Side-chain changes in a minibinder for ribulose-phosphate 3-epimerase

The target is bacterial ribulose-phosphate 3-epimerase.

Target sequence: MTIIAPSLLAADFMNLGEEIKRLEKAHDIWLHLDIMDGHYVPNLTFGAPVLKEISQYTSHKLDAHFMVTNPEDYLDDFAKLNIHNFTFHWEAVTHQDSFIQKAKKVFPSVGISLNPATPIEVIPEYILEKIDLILIMTVNPGFGGQSFIEGCKNKIDKLAQLRSKHSYSFQIQVDGGIKDSNASELIKLGADNLVAGSYIFGSKEKKYVEQIESLRN

Starting binder sequence: GLKDLIELRDQIIRMREHIAKFARQIGDSKLGQAELEQRKKQLVFTMRVFEKLTKEYIKEVLSQ

Computed backbone of the complex, before any changes:
């Protein structure tokens, strides 16, 4: 069953409790939280106190994506929260193997994200054997006239083939412009986990569970 | 206790700096109307969490 990860950045933060309550009956979802420090990426989002507040609204698994220059500094603050998945950017860490070992002692699932220009081949096989998740970022927001960067689809396909060939167990997560019109293809390429923001939270009828199910076919 | 006061103090300091930077980005950037409104709501939510944190800090100070 494909995991759907609603991205809370697209939710109505003035009514966040109600937004999350509309997800209560959804199954096999992770609540996706983007942690941005304003240095690794231009935007600034949340720290641990805000994430702690968000966690009090739900029993769903929390999926934290750290777009920060120093992910190791976040382990202690976020270890006290009930975070299920901790994803960091490969390029932000000098000693990736050591960091992954530390993170796996704290979180049930540890993931790696790659910037669009970073090829999957930078990840050595001994890390592919132990990592829990690889996040592939796609781009081009909007609906209907949009296209995914073809290289991003190639990364998904290559990772799925490597996983199958070597019996690795990592999840393939995809984030960027996910809608009902493209979800089926991404799943067929090998994606296990789809991050969606405005497709879910931007729906006028606020039937979030229906929007989530539409991504699963 | 003293450990709790130090932790709350440090969280308050970091969150105040975060809020200031957040508010500046909203004020200085040329965001589209929809994005600006969304970012304002996120800032307000963050400020409400900060309010809760400062109330907790005051309570801890008074209990010493």

All structures and binding outcomes here come from computer prediction, not from laboratory measurement.

The binder's Gln42, in helix 2, hydrogen-bonds to the backbone of target Leu9 and rests against target Phe13. What does Gln42 to Met do?

Result: Predicted binding is about the same, so the starting design stays. Met lies against target Leu9, Phe13, Thr45 and Phe46, but its own hydrogen bond and one from binder Arg39 are lost. Added packing may simply offset lost polar contacts.

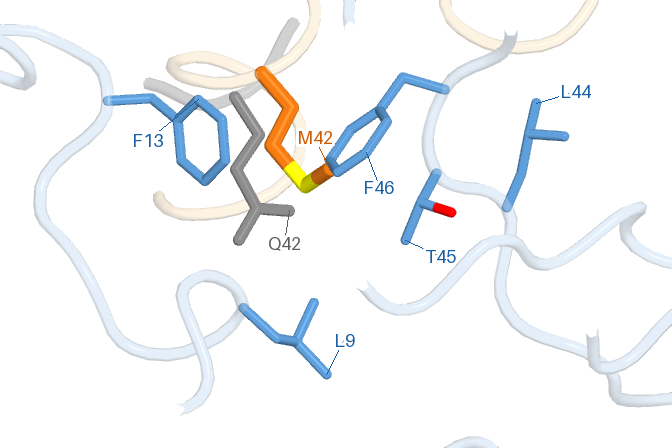
Gln42 to Met near target Leu9, Phe13 and Phe46, with the old side chain gray, the new one orange and target residues blue. Only one of the repeated predictions is pictured each time, with dashes for its possible hydrogen bonds; some don't hold up in repeat predictions, and the text doesn't count them.

Binder Thr46, also in helix 2, touches target Val50. How does Thr46 to Met fare?

Result: Predicted affinity increases, and this becomes the best design so far. Met contacts target Phe46 instead, and its longer, flexible, nonpolar side chain probably suits that aromatic ring.

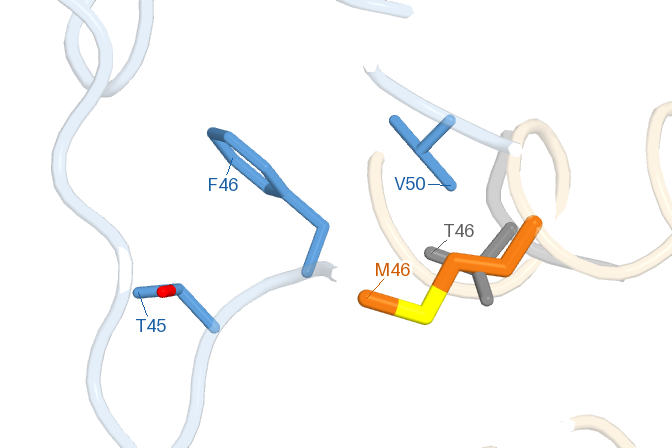
Thr46 to Met, with target Thr45, Phe46 and Val50.

In helix 1, binder Gln25 hydrogen-bonds to the backbone of target Pro42 and Leu44 and leans on Asn43. What follows from Gln25 to Leu?

Result: Predicted binding is weaker, and the change is dropped. Leu touches only target Leu44. It cannot form the hydrogen bonds and apparently offers too little in exchange.

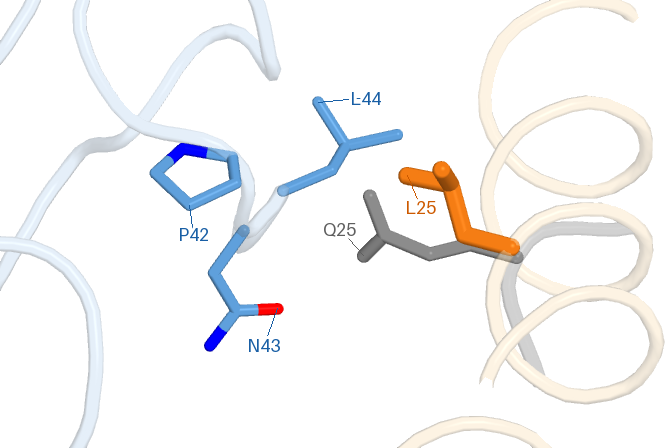
Gln25 to Leu, beside target Pro42, Asn43 and Leu44.

Binder Lys21 grazes target Leu44, binder Met46 sits against target Phe46, and binder Glu56 has no stable contact. What happens with Lys21 to Arg, Met46 to Asn and Glu56 to Met together?

Result: The candidate underperforms the best design so far in silico and is set aside. The binder docks differently: Arg21 has no lasting contact, Asn46 hydrogen-bonds to target Asn43 and the Leu44 backbone, and Met56 meets target Pro49, Val50 and Glu53. Losing the packing against Phe46 may contribute, but no single change can be blamed.

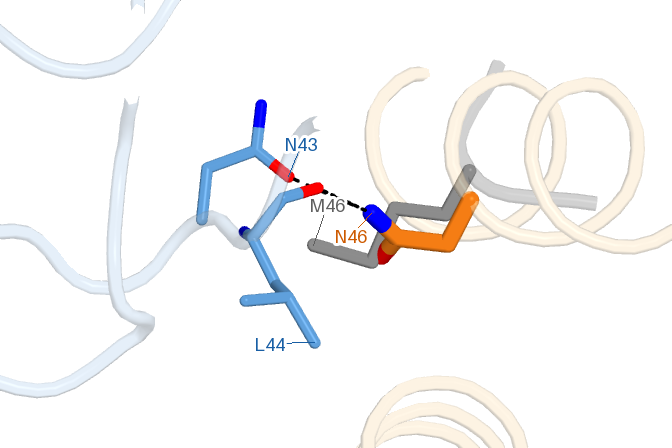
Met46 to Asn near target Asn43 and Leu44, with the old binder laid onto the new pose.

Binder Gln25 still holds the backbone of target Pro42 and Leu44. How does Gln25 to Met compare?

Result: It scores about level with the best design so far, so Gln stays. Met covers target Asn43 and Leu44, while binder Lys21 gains hydrogen bonds to target His39 and the Asp37 backbone. These may supply the compensation that Leu lacked.

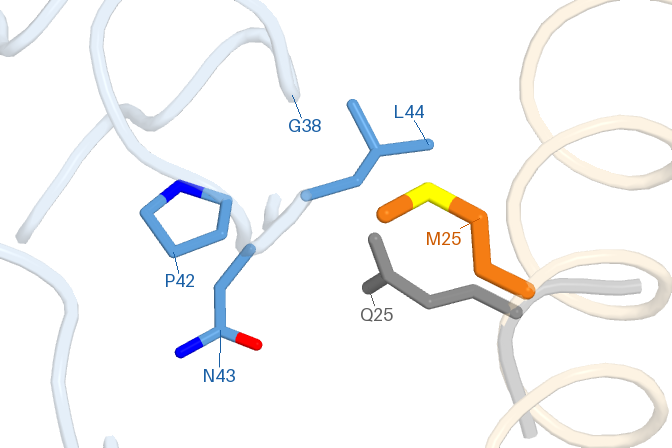
Gln25 to Met, with target Gly38, Pro42, Asn43 and Leu44.

Binder Gln11, in helix 1, makes no consistent contact with the target. What is the effect of Gln11 to Tyr?

Result: Predicted binding is stronger, and Tyr is carried forward with Met46. The ring lies along the target loop of Leu44, Thr45, Phe46 and Gly47. The binder shifts, so that its Asp4 and Glu7 meet target Pro49 and its Met15 leaves that residue. Covering the loop with a broad ring probably outweighs the drawbacks, including binder Glu7 now lying near the like-charged target Asp77.

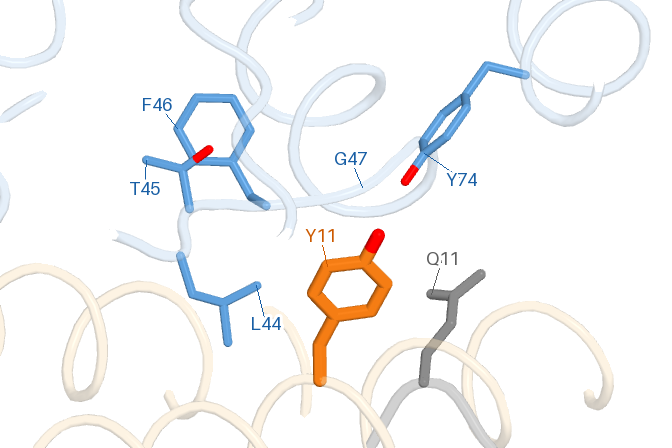
Gln11 to Tyr along target Leu44 to Gly47, with the old binder superimposed on the new pose.

In helix 2, binder Val44 rests on target Met14. What does Val44 to Ile do?

Result: Predicted affinity decreases sharply, so Val stays. Ile still touches Met14, but the binder shifts, its Met15 returning to target Pro49 as Asp4 and Glu7 leave. The extra bulk may be responsible, though the local contact does not explain so large a drop.

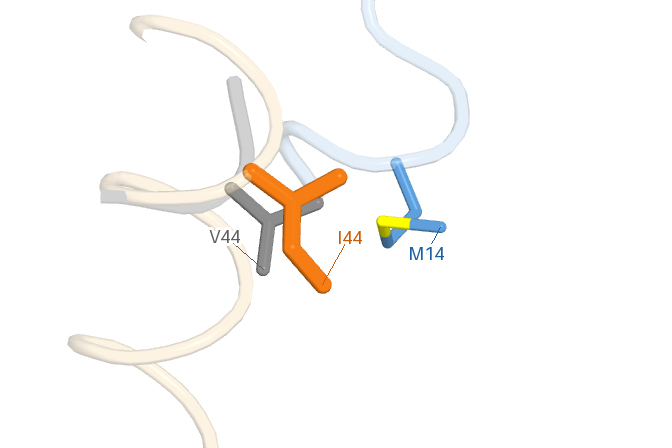
Val44 to Ile, next to target Met14.

Binder Arg14 hydrogen-bonds to the backbone of target Asp37 and lies on Leu44. Binder Gln38 bonds to the backbone of target Leu9 and Ala11, and binder Met46 touches target Thr45 and Phe46. How do Arg14 to Tyr, Gln38 to Lys and Met46 to Ile fare together?

Result: The candidate scores far below the best design so far and is not kept. In a shifted pose, Tyr14 meets target Gly47 and Pro49, Lys38 only brushes target Leu9 and Ala10, and Ile46 contacts target Phe46 and Val50. The lost hydrogen bonds could matter, but the changes cannot be judged separately here.

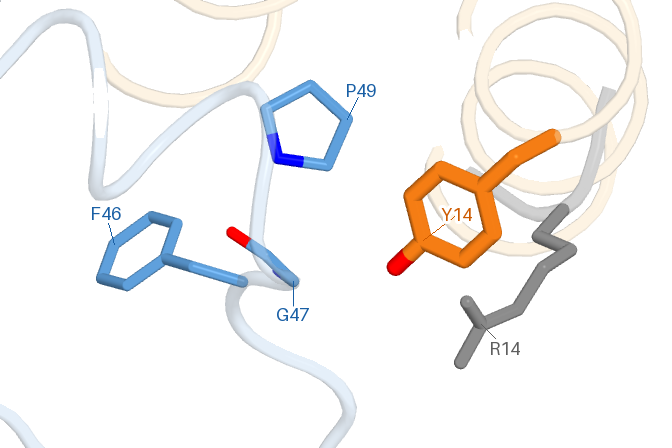
Arg14 to Tyr near target Phe46, Gly47 and Pro49, with the old binder laid onto the new pose.

Binder Phe45, in helix 2, sits among target Phe13, Leu16, Val50, Ile54 and Tyr57. What comes of Phe45 to Met?

Result: Predicted binding is much weaker, and Phe is retained. The binder can no longer be placed reliably on the target. Met is hydrophobic too, but this pocket seems to need the ring's size and flat shape.

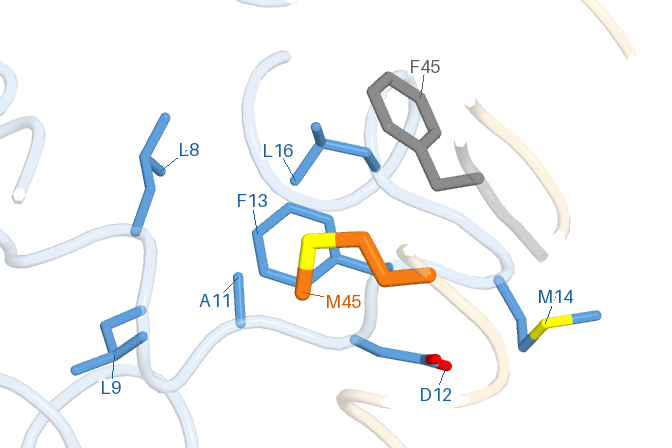
Phe45 to Met near target Phe13, Met14 and Leu16, with the variant laid onto the earlier design's pose.

Binder Tyr11 covers the target loop from Leu44 to Gly47. How does Tyr11 to Leu compare?

Result: It underperforms by a wide margin in silico, so Tyr stays. Leu touches target Pro49 instead of the loop, and several contacts from before Tyr was introduced return as the binder shifts. Hydrophobicity alone appears insufficient to hold the pose.

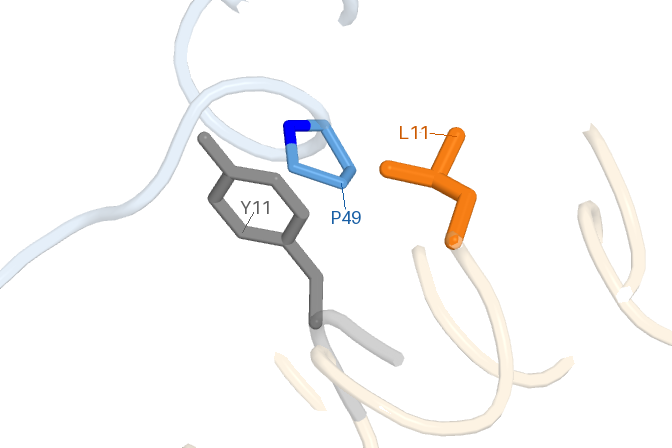
Tyr11 to Leu beside target Pro49, with the old binder superimposed on the new pose.

With Tyr11 and Met46 in place, binder Gln42 touches only target Phe13. What does Gln42 to Met do in this setting?

Result: Predicted affinity increases, and Met42 joins the best design so far. It contacts target Phe13, Thr45 and Phe46, while binder Glu35 gains a hydrogen bond to target Asn43. This time Gln has no hydrogen bond to give up, which may explain why a previously neutral change now helps.

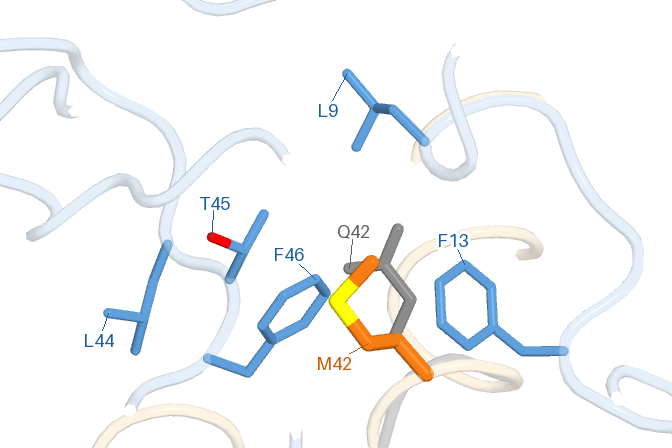
Gln42 to Met, among target Leu9, Phe13, Thr45 and Phe46.

Binder Met46 now touches just target Phe46. What follows from Met46 to Ser?

Result: Predicted binding is far weaker, and Met is kept. Ser scarcely reaches target Phe46 or Val50, and the binder shifts, losing a salt bridge from its Lys3 to target Asp77. A small polar side chain probably leaves this nonpolar patch unfilled.

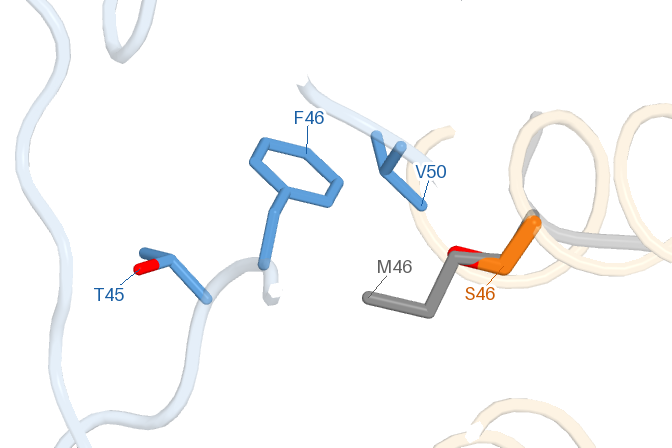
Met46 to Ser, with target Thr45, Phe46 and Val50.

Binder Gln38, in helix 2, hydrogen-bonds to the backbone of target Leu9 and Ala11. What is the effect of Gln38 to Lys alone?

Result: Predicted affinity is essentially unchanged, and Gln stays. Lys finds no stable partner, and the bond from binder Glu35 to target Asn43 also disappears. These hydrogen bonds seem dispensable, hinting that Lys38 was not the main problem when combined with Tyr14 and Ile46.

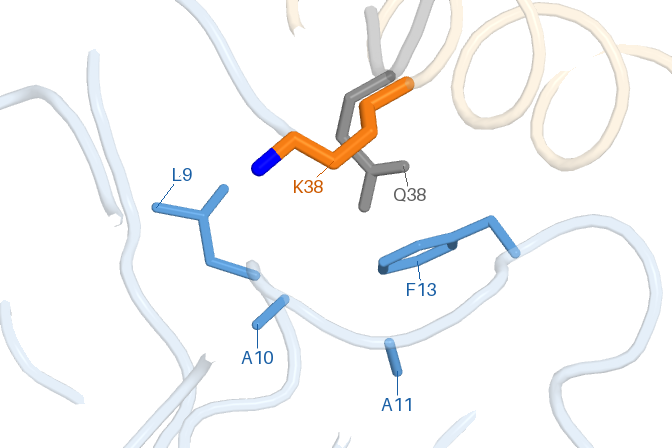
Gln38 to Lys, near target Leu9, Ala10, Ala11 and Phe13.

In helix 1, binder Met15 lies against target Leu44 and Thr45. How does Met15 to Ile fare?

Result: It scores well below the best design so far and is discarded. The binder shifts, placing Ile on target Pro49 and Val50. A shorter side chain that branches near the backbone may fit poorly against the loop, and a new salt bridge from binder Glu7 to target Lys52 does not compensate.

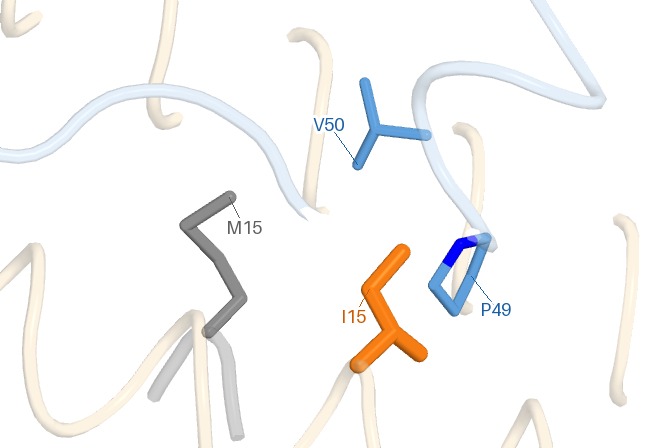
Met15 to Ile by target Pro49 and Val50, with the old binder laid onto the new pose.

Binder Phe45 still occupies the pocket of target Phe13, Leu16, Val50, Ile54 and Tyr57. What does Phe45 to Ile do?

Result: Predicted affinity decreases steeply, so Phe remains. Ile only skims target Phe13, and binder Tyr11, Met15 and Met46 lose contacts as well. Like Met, it probably cannot fill the space the ring occupies.

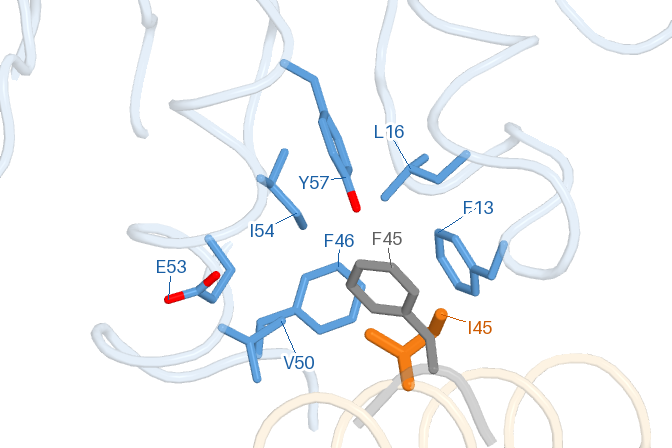
Phe45 to Ile, with target Phe13, Leu16, Val50, Ile54 and Tyr57.

Binder Arg9 and Glu51 have no regular target contacts, while binder Met15 touches target Leu44 and Thr45. What happens with Arg9 to Lys, Met15 to Lys and Glu51 to Arg together?

Result: The candidate outperforms the best design so far in silico, and all three changes are kept. Lys9 and Arg51 stay out of contact, while Lys15 lies along target Leu44 and hydrogen-bonds to its backbone. Binder Leu8 also reaches target Val50. A long chain with a polar tip plausibly suits this loop, but Lys15 is not tested alone and cannot take sole credit.

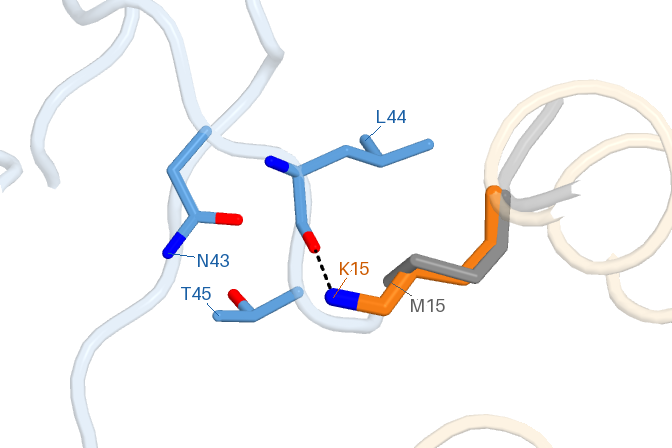
Met15 to Lys, beside target Asn43, Leu44 and Thr45.

That candidate is the best overall, with a confidently modelled interface and far stronger predicted binding than the start. It carries Lys9, Tyr11, Lys15, Met42, Met46 and Arg51.

Final binder sequence: GLKDLIELKDYIIRKREHIAKFARQIGDSKLGQAELEQRKKMLVFMMRVFRKLTKEYIKEVLSQ

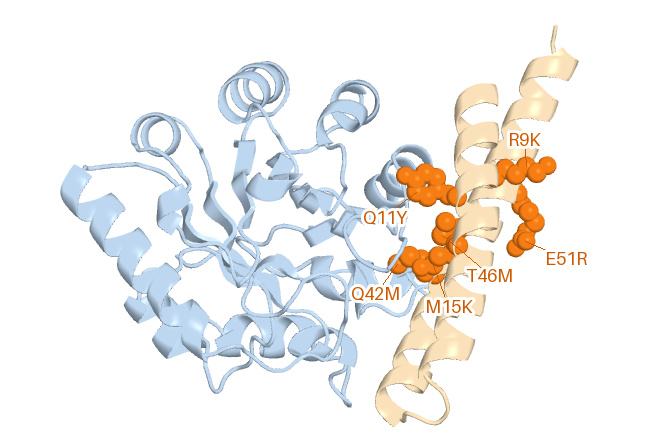
The whole final complex, with the target pale blue, the binder pale orange and side chains that differ from the start as orange spheres.

The predictions favor two aromatic anchors on the binder: Phe45 in the hydrophobic pocket around target Phe13, Leu16, Val50, Ile54 and Tyr57, and Tyr11 across the target loop from Leu44 to Gly47. They also favor flexible, nonpolar Met at binder positions 42 and 46, near target Phe46, although Met42 helps only in the later setting and Met46 shows no steady contact in the final model. Binder position 15 appears to suit a long, unbranched side chain along target Leu44, and position 44 a compact Val against target Met14. The hydrogen bonds of binder Gln38 look optional.

The predictions argue against replacing either ring with an aliphatic side chain, and against Ile at binder position 15 or 44, Ser at 46 and Leu at 25. Designs that slide binder position 15 back onto target Pro49 repeatedly show much weaker predicted binding, so a new contact is worth judging by the pose that comes with it.